# Mutating a minibinder against an AraC/XylS-type protein

The target is an HTH araC/xylS-type domain-containing protein from Bacillales. Its binding site combines helices, neighbouring loops and a patch of strands, and the binder is a three-helix miniprotein of 91 residues.

Target sequence: MPKPTDLVQLTAPPLPYFLECGHTVYQPGDEHPNRRNIGIFDWIVVESGTLYLGESGQSWSLGAGQSLLLLPDRHHYAVKPCEEITSFYWLHFHTVCAWQQLPAEEADHRYPDADEHYSRFLAAPYSLHLPKAWDLPSPDQTFRLFRQLLGSLGERQSRVFWNRQQRFEELLRSMDLRQLESHASPVVTVAEKAEAYIKSNFRSELNSGQMADALHYHYNYITRCMKQVYGMTPNDYLLHYRLEQAKLLLLTTEWPIADIASYVGFNSTPYFSNRFAFKNGCSPREFRKRYMS

Starting binder: GAEVREIFLTFLEHYLQFRNALKGAKRDLARTGDRARYQARKRRLVVNMQRTHAHYFRRFQEAVDGDTKETRQIRRAFDQIARHLARVLNS

The predicted pose of the binder on its target:
Amino acid sequence: MPKPTDLVQLTAPPLPYFLECGHTVYQPGDEHPNRRNIGIFDWIVVESGTLYLGESGQSWSLGAGQSLLLLPDRHHYAVKPCEEITSFYWLHFHTVCAWQQLPAEEADHRYPDADEHYSRFLAAPYSLHLPKAWDLPSPDQTFRLFRQLLGSLGERQSRVFWNRQQRFEELLRSMDLRQLESHASPVVTVAEKAEAYIKSNFRSELNSGQMADALHYHYNYITRCMKQVYGMTPNDYLLHYRLEQAKLLLLTTEWPIADIASYVGFNSTPYFSNRFAFKNGCSPREFRKRYMS
Amino acid sequence: GAEVREIFLTFLEHYLQFRNALKGAKRDLARTGDRARYQARKRRLVVNMQRTHAHYFRRFQEAVDGDTKETRQIRRAFDQIARHLARVLNS
């Protein structure tokens, strides 16, 4: 995976703050708007297709799993229209603190003291290092974080303020190269592989031997890693994931409860309903009814 | 198998976000009475969701390997949602 050549260095505190995010699908012939000095950061992450973007004389072809951070004070434009259907996520944010673009090899991991910026009541500064253009190390994880943030946008203000800040912070952390350099953990790696395996096989009963063979780790080690990272055993995670998919299906389809239970991997509708009610405080039918009202 | 399921469930996440955003727009209409703002926001949401629907449905069709109960259920769900989006746009 190529290392980023340029990065954008942002000072905190205060952290950057969220403005807006979205998911957009372009048709062939659609293109990024021509804009100058819009005053915000725009992080673009391509899910499929290709975006052809330019900024102040530099050009990028962004394919699936690639990202670009467009800067507040620059001229942004399409190099050319999309040539195929293109699906992408975008995030608008801003900061009131100093920021700059610089080559990655020139980044100072220590933020220089600026006496006129300090007082005894200010936290020590931290410098976020965000890649300008990037091949995402975990594209599916980034897409999932975007969808979680998007899911918060239609909720009541009293419920969304802190959750939205948390989701936005998770996205920022996922871009911060200083965090990624310090967090290459074998435990996290194993837990993420186990998560992916469970999600790909969630309709089937979990076979510890098969999982251990597929991941090349002892099952007890996998369990320990998942407990440490997610607070759950593999079987607990499977149940959790099945119930979350069931909630999604309950709210977005008209499928009978029995069909949903079968689809997400339960052999018994009564058992599904019991587990659902235990975790969510109401029956699947009642859950669906509350949302539809 | 797994690919078809992931495409479908991801699409449903976008659809749920759309429905939540539309509920938010309706609440704003009830508070402000600004029907013109509501209609403009509704149109943007619906058009974007229709494009998202077309994109994920195409990916579903490309990933489908055979005619099963699962693929028929998913196809019916995509069809039902498309009709709902058309009704919302015209309301």

All structures and binding effects here are computed, and confirming them would take experiments. Each round mutates the parent, meaning the best binder so far, and is judged against it.

## Round 1: Leu16Tyr

Leu16, in binder helix 1, rests against target Leu248, Leu251, Thr252 and Tyr291. Does the Leu16Tyr variant bind better or worse than the parent?

Worse; predicted binding drops, and the parent stays. Tyr16 keeps target Leu251 and Thr252 and reaches Phe121, but loses Leu248 and Tyr291. The ring probably fits this largely nonpolar patch less well than leucine.

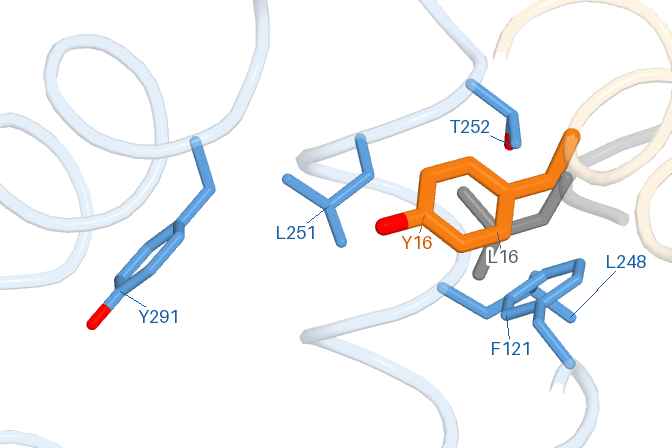
Leu16Tyr, with the old side chain gray, the new one orange, and target Phe121, Leu248, Leu251, Thr252 and Tyr291 blue. The close-ups each come from a single predicted structure, whose polar contacts are dashed; the discussion ignores those that don't recur across predictions.

## Round 2: Ala2Leu

Ala2, at the start of binder helix 1, only grazes target Ser200. How would binding shift with Ala2Leu?

It is predicted to weaken, so Ala2 stays. Leucine likewise just brushes Ser200, while binder Glu70 loses its salt bridge to target Arg203. The local contacts do not explain the decline.

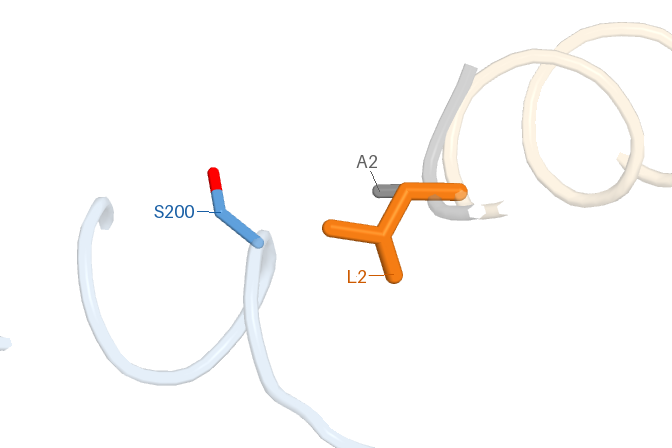
Ala2Leu beside target Ser200.

## Round 3: Thr52Tyr

Thr52, in binder helix 2, lies against His23 on a target strand. Is Thr52Tyr an upgrade or a downgrade?

Neither; it is a predicted sideways move and is not kept. Tyr52 finds no stable partner, binder Thr10 loses target Arg147, and binder His14 loses target Tyr89. Why these losses cost so little is unclear.

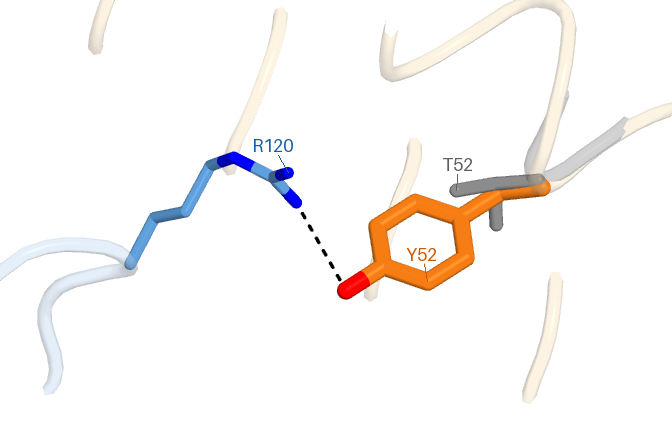
Thr52Tyr with target Arg120, the old binder overlaid on the new pose.

## Round 4: Leu9Tyr/Leu12Trp/Ala77Phe

In binder helix 1, Leu9 contacts target Phe202, Gln245, Leu248 and Leu249, while Leu12 meets target Leu248, Thr252 and Thr253. Ala77, in binder helix 3, skims target Trp255. Which direction does affinity move with Leu9Tyr/Leu12Trp/Ala77Phe?

Sharply downward in the prediction, so the parent stands. The variant cannot be placed reliably on the target. Three bulky rings may overcrowd a close-fitting surface, but no single mutation can be blamed.

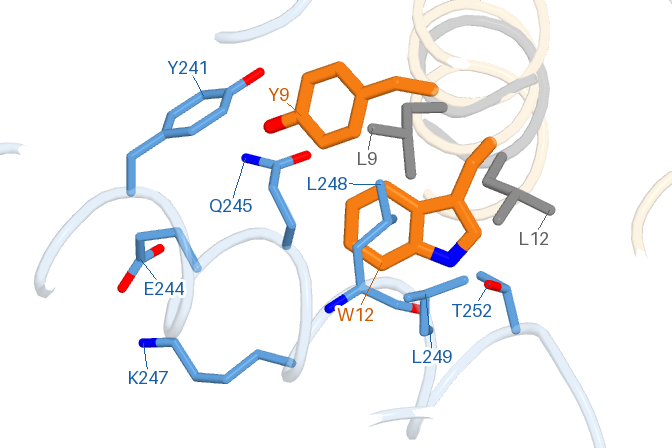
Leu9Tyr and Leu12Trp overlaid on the parent's pose, with target residues including Gln245, Leu248, Leu249 and Thr252.

## Round 5: Ala21Ser

Ala21, in binder helix 1, has no lasting contact with the target. Would Ala21Ser bind better or worse?

Neither; computed binding is about the same, and alanine remains. Serine makes only glancing contact with target Gly154, probably too little to matter.

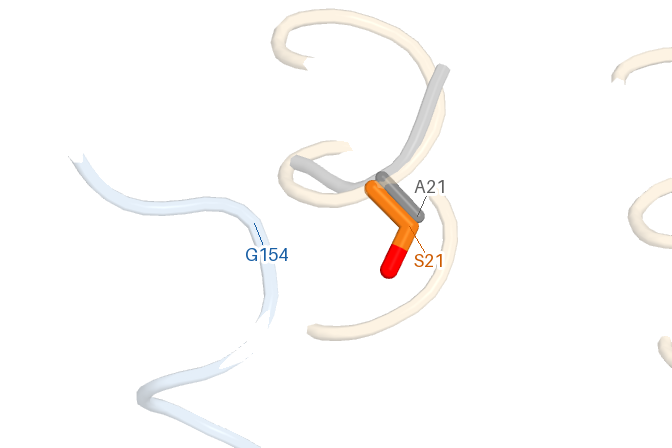
Ala21Ser near target Gly154.

## Round 6: Ala2Thr

Binder Ala2 still sits just within reach of target Ser200. How would binding shift if the binder took on Ala2Thr?

It is not expected to shift, and the parent is retained. Threonine settles more firmly against Ser200. Together with round 2, this suggests that extra bulk here has little to offer.

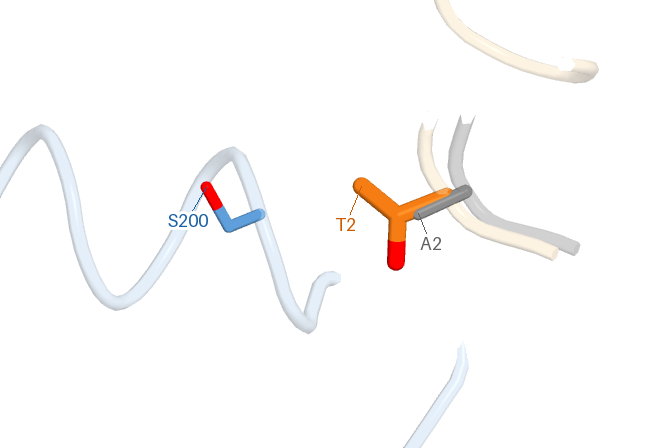
Ala2Thr beside target Ser200.

## Round 7: Glu70Asp

Glu70, in binder helix 3, forms a salt bridge with target Arg203 and both touches and hydrogen-bonds to target Tyr263. Is Glu70Asp an upgrade or a downgrade?

A predicted downgrade, so Glu70 stays. Aspartate keeps the salt bridge and the Tyr263 packing but loses the hydrogen bond, while binder Gln73 gains contact with target Asp259. One carbon shorter, aspartate may hold its charge in a less suitable spot between the two partners.

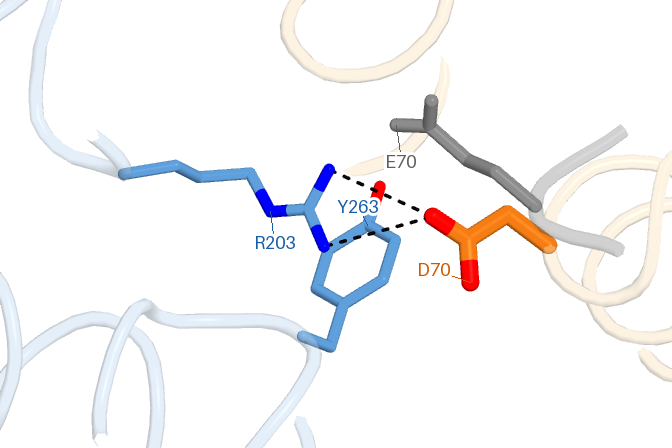
Glu70Asp with target Arg203 and Tyr263.

## Round 8: Arg19Lys

Arg19, in binder helix 1, hydrogen-bonds to the backbone of target Leu251 and leans on target Tyr291. Which way does affinity move with Arg19Lys?

Upward, as modelled, and this variant becomes the parent. Lysine keeps the backbone bond without the Tyr291 contact, and binder Leu12 loses target Thr253. Its compact charged tip may suit the backbone oxygen better, though the contacts show no clear cause.

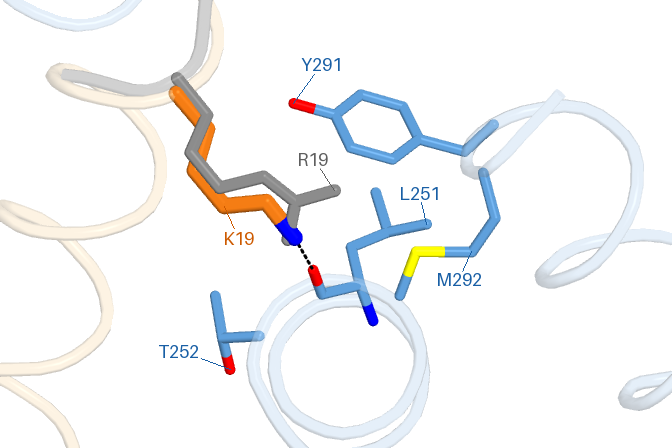
Arg19Lys with target Leu251, Thr252, Tyr291 and Met292.

## Round 9: Arg5Asp/Arg27Glu/Gln73Met

In binder helix 1, Arg5 touches target Phe202, Tyr263 and the similarly charged Arg203, while Arg27 hydrogen-bonds to the backbone of target Gly154. Gln73, in binder helix 3, lies on target Trp255. Does Arg5Asp/Arg27Glu/Gln73Met bind better or worse than the parent?

Better; predicted binding improves, and all three mutations carry forward. Asp5 keeps Phe202, forms a salt bridge with Arg203 and hydrogen-bonds to Tyr263, which loses its bond to binder Glu70. Glu27 has no steady partner. Met73 lies against target Trp255 and Asp259, and its backbone hydrogen-bonds to Trp255. Nearby, binder Lys69 pairs with Asp259 and binder Ile74 reaches Trp255.

Turning repulsion into attraction plausibly helps, as may nonpolar packing around the tryptophan, but the contributions cannot be separated.

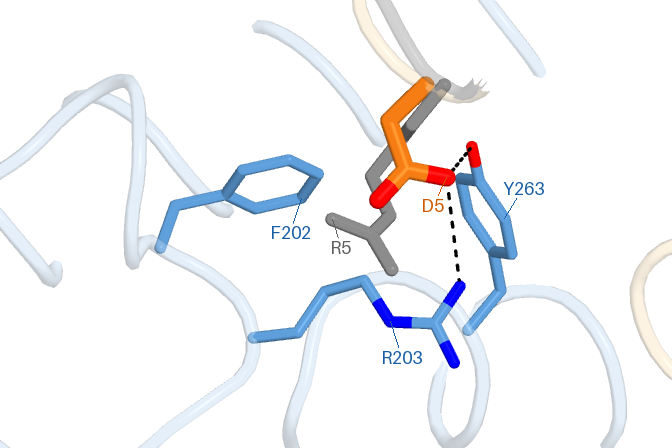
Arg5Asp with target Phe202, Arg203 and Tyr263.

## Round 10: Glu70Ala

Binder Glu70 now makes only its salt bridge with target Arg203. How would binding shift with Glu70Ala?

It is predicted to hold steady, and the parent stays. Alanine gives up the bridge and touches target Tyr263, while binder Leu9 regains target Leu248. With binder Asp5 already pairing with Arg203, a second acid may be dispensable.

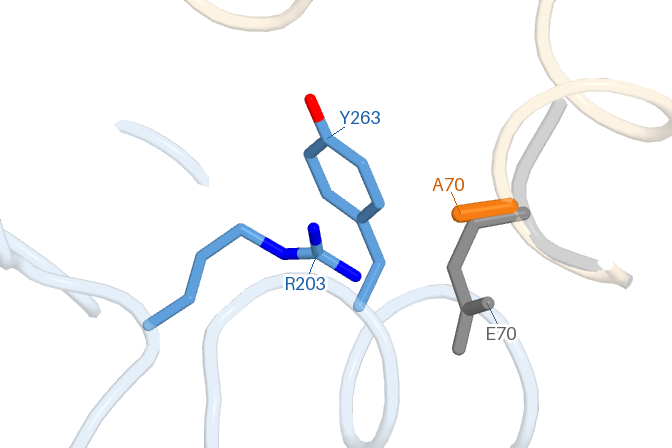
Glu70Ala with target Arg203 and Tyr263.

## Round 11: Ala77Thr

In this parent, binder Ala77 sits against target Trp255. Is Ala77Thr an upgrade or a downgrade?

Neither; the computed move is sideways, and Ala77 remains. Threonine touches target Thr253 and hydrogen-bonds to Trp255, but binder Met73 loses its backbone bond to that tryptophan. One bond probably just replaces the other.

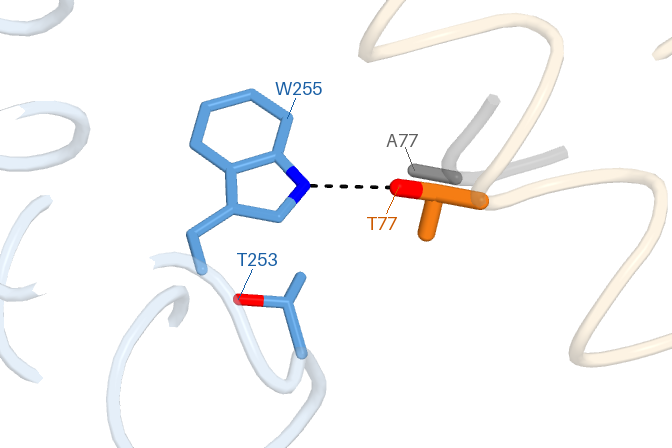
Ala77Thr with target Thr253 and Trp255.

## Round 12: Lys69Ala

Lys69, in binder helix 3, forms a salt bridge with target Asp259. Which direction does affinity move with Lys69Ala?

Nowhere; predicted affinity stays put, and so does the parent. Alanine makes no lasting contact, and binder Met73 loses its backbone bond to target Trp255. The bridge may be worth little, as is common where water competes for both charges.

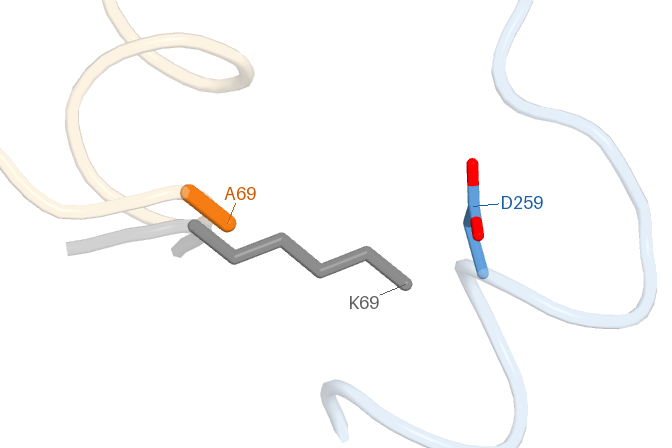
Lys69Ala beside target Asp259.

## Round 13: Asp5Tyr/Glu13Asp/Ala77Phe

Binder Asp5 engages target Phe202, Arg203 and Tyr263. Glu13, also in binder helix 1, pairs with target Arg147 and touches target Leu248, while binder Ala77 meets target Trp255. Does Asp5Tyr/Glu13Asp/Ala77Phe bind better or worse?

Far worse; predicted binding drops steeply, and none is kept. Tyr5 contacts Arg203 and Tyr263, but trades the salt bridge for a hydrogen bond and loses Phe202. Asp13 keeps its bridge but loses Leu248, and Phe77 lies on target Thr252 and Thr253 instead of Trp255. Binder Leu16 and Asn20 both lose target Tyr291.

Ala77Phe also features in the steep fall of round 4, which hints at crowding, although it is never tested alone.

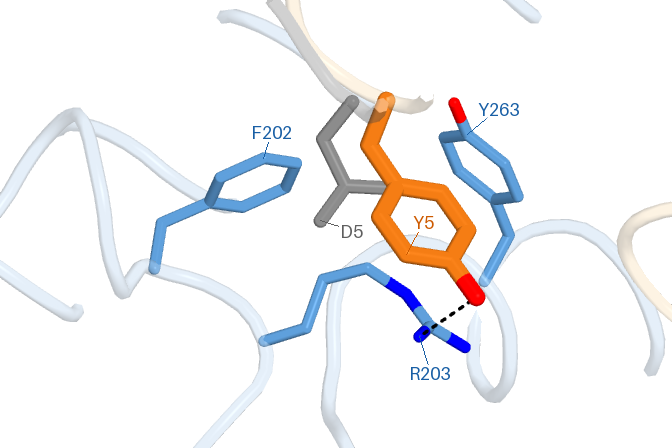
Asp5Tyr with target Phe202, Arg203 and Tyr263.

## Round 14: Gln17Asn

Gln17, in binder helix 1, rests on target Leu150. How would binding shift if the binder took on Gln17Asn?

It is expected to strengthen, and this variant becomes the parent. Asparagine keeps Leu150 and adds a hydrogen bond to the backbone of target Arg147, while binder His14 gains one to target Tyr89. The shorter side chain seems to put its amide where the target backbone can use it.

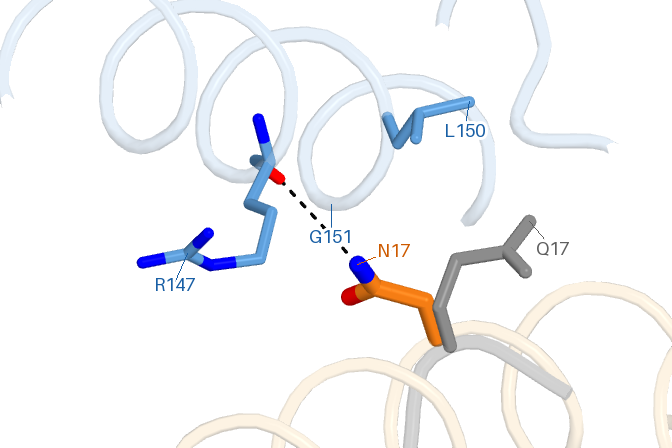
Gln17Asn with target Arg147, Leu150 and Gly151.

## Round 15: Ala77Thr

With Asn17 in the binder, its Ala77 still contacts target Trp255. Is Ala77Thr now an upgrade or a downgrade?

Neither; the prediction is again level, and alanine stays. Threonine hydrogen-bonds to Trp255 as binder Met73 loses its backbone bond there, apparently the same even exchange as before.

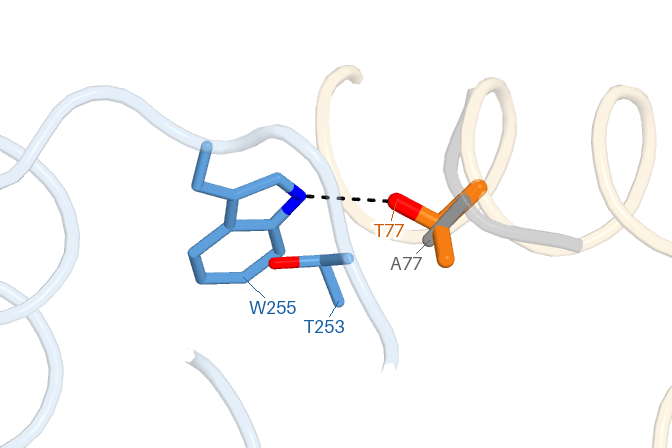
Ala77Thr beside target Thr253 and Trp255.

## Round 16: Glu70Ala

Binder Glu70 still pairs with target Arg203. Which way does affinity move with Glu70Ala in this parent?

Nowhere, as computed, so the mutation is set aside. Alanine again swaps the salt bridge for contact with target Tyr263, supporting the idea that binder Asp5 is partner enough for Arg203.

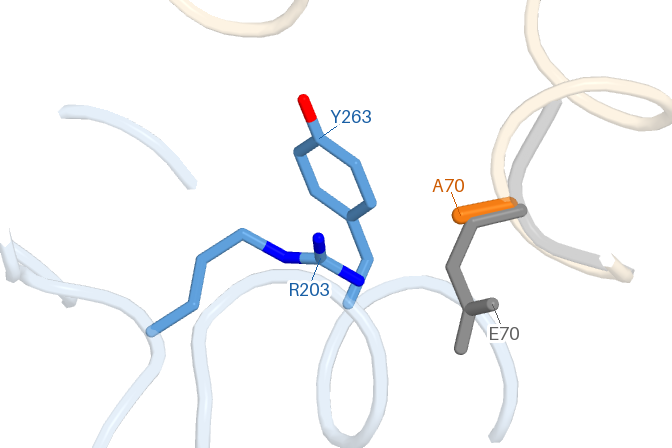
Glu70Ala beside target Arg203 and Tyr263.

## Round 17: Leu16Gln/Asn17Phe/Met73Val

Binder Leu16 nestles among target Leu248, Leu251, Thr252 and Tyr291. Binder Asn17 engages target Leu150 and the Arg147 backbone, and binder Met73 meets target Trp255 and Asp259. Does Leu16Gln/Asn17Phe/Met73Val bind better or worse?

Worse; modelled binding drops, and the parent stands. Gln16 keeps only Leu248 and Thr252. Phe17 lies on target Arg147, Leu150 and Gly151 without the hydrogen bond, and Val73 retains only its packing against Trp255. Lost nonpolar contact and hydrogen bonds probably both contribute, in unknown shares.

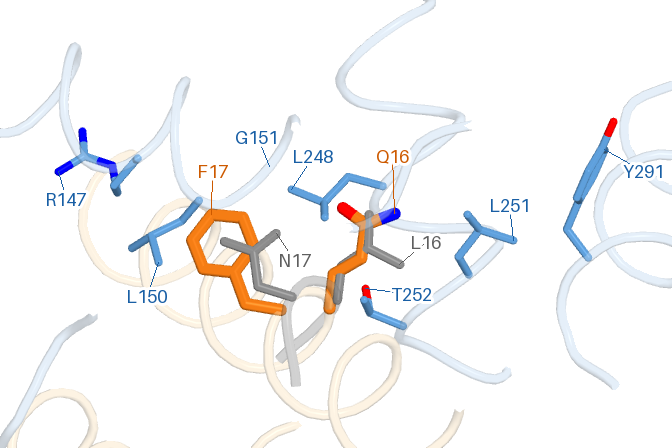
Leu16Gln and Asn17Phe with target Arg147, Leu150, Gly151, Leu248, Leu251, Thr252 and Tyr291.

## The resulting binder

The best design is that of round 14, which carries Arg5Asp/Gln17Asn/Arg19Lys/Arg27Glu/Gln73Met. It is predicted to bind far better than the start, with a confidently modelled interface.

Final binder: GAEVDEIFLTFLEHYLNFKNALKGAKEDLARTGDRARYQARKRRLVVNMQRTHAHYFRRFQEAVDGDTKETRMIRRAFDQIARHLARVLNS

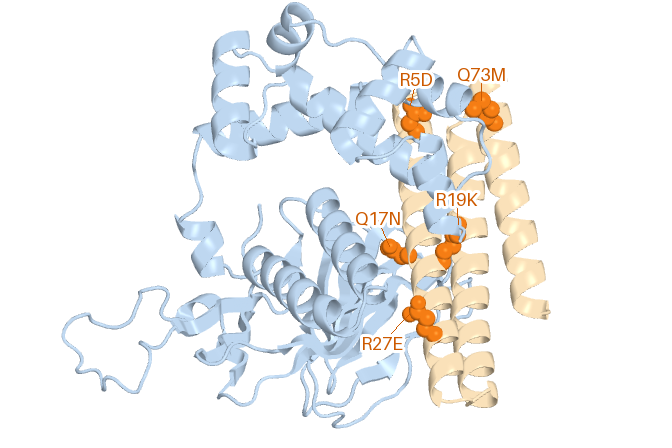
The final complex, with the target pale blue, the binder pale orange and side chains that differ from the start as orange spheres.

## What this target wants from a binder

The predictions favor a nonpolar stripe on binder helix 1, where Phe8, Leu9, Leu12 and Leu16 cover the target around Leu248, Leu249 and Thr252. Polar binder residues flank it: Asp5 faces target Arg203, Glu13 faces target Arg147, and Asn17 and Lys19 bond to the target backbone. Only those last two have predicted gains traced to single mutations.

Binder helix 2 covers the target's strands, while Met73, Ile74 and Ala77 of binder helix 3 gather around target Trp255. Binder positions 21, 52, 69 and 77 tolerate the single mutations tried, and position 70 accepts alanine in parents carrying Asp5.

The predictions disfavor binder Tyr16, Leu2 and, in the starting design, Asp70. Less certainly, since these come only in combinations, they argue against large rings at binder positions 5, 9, 12, 17 and 77, and against a positive charge facing target Arg203.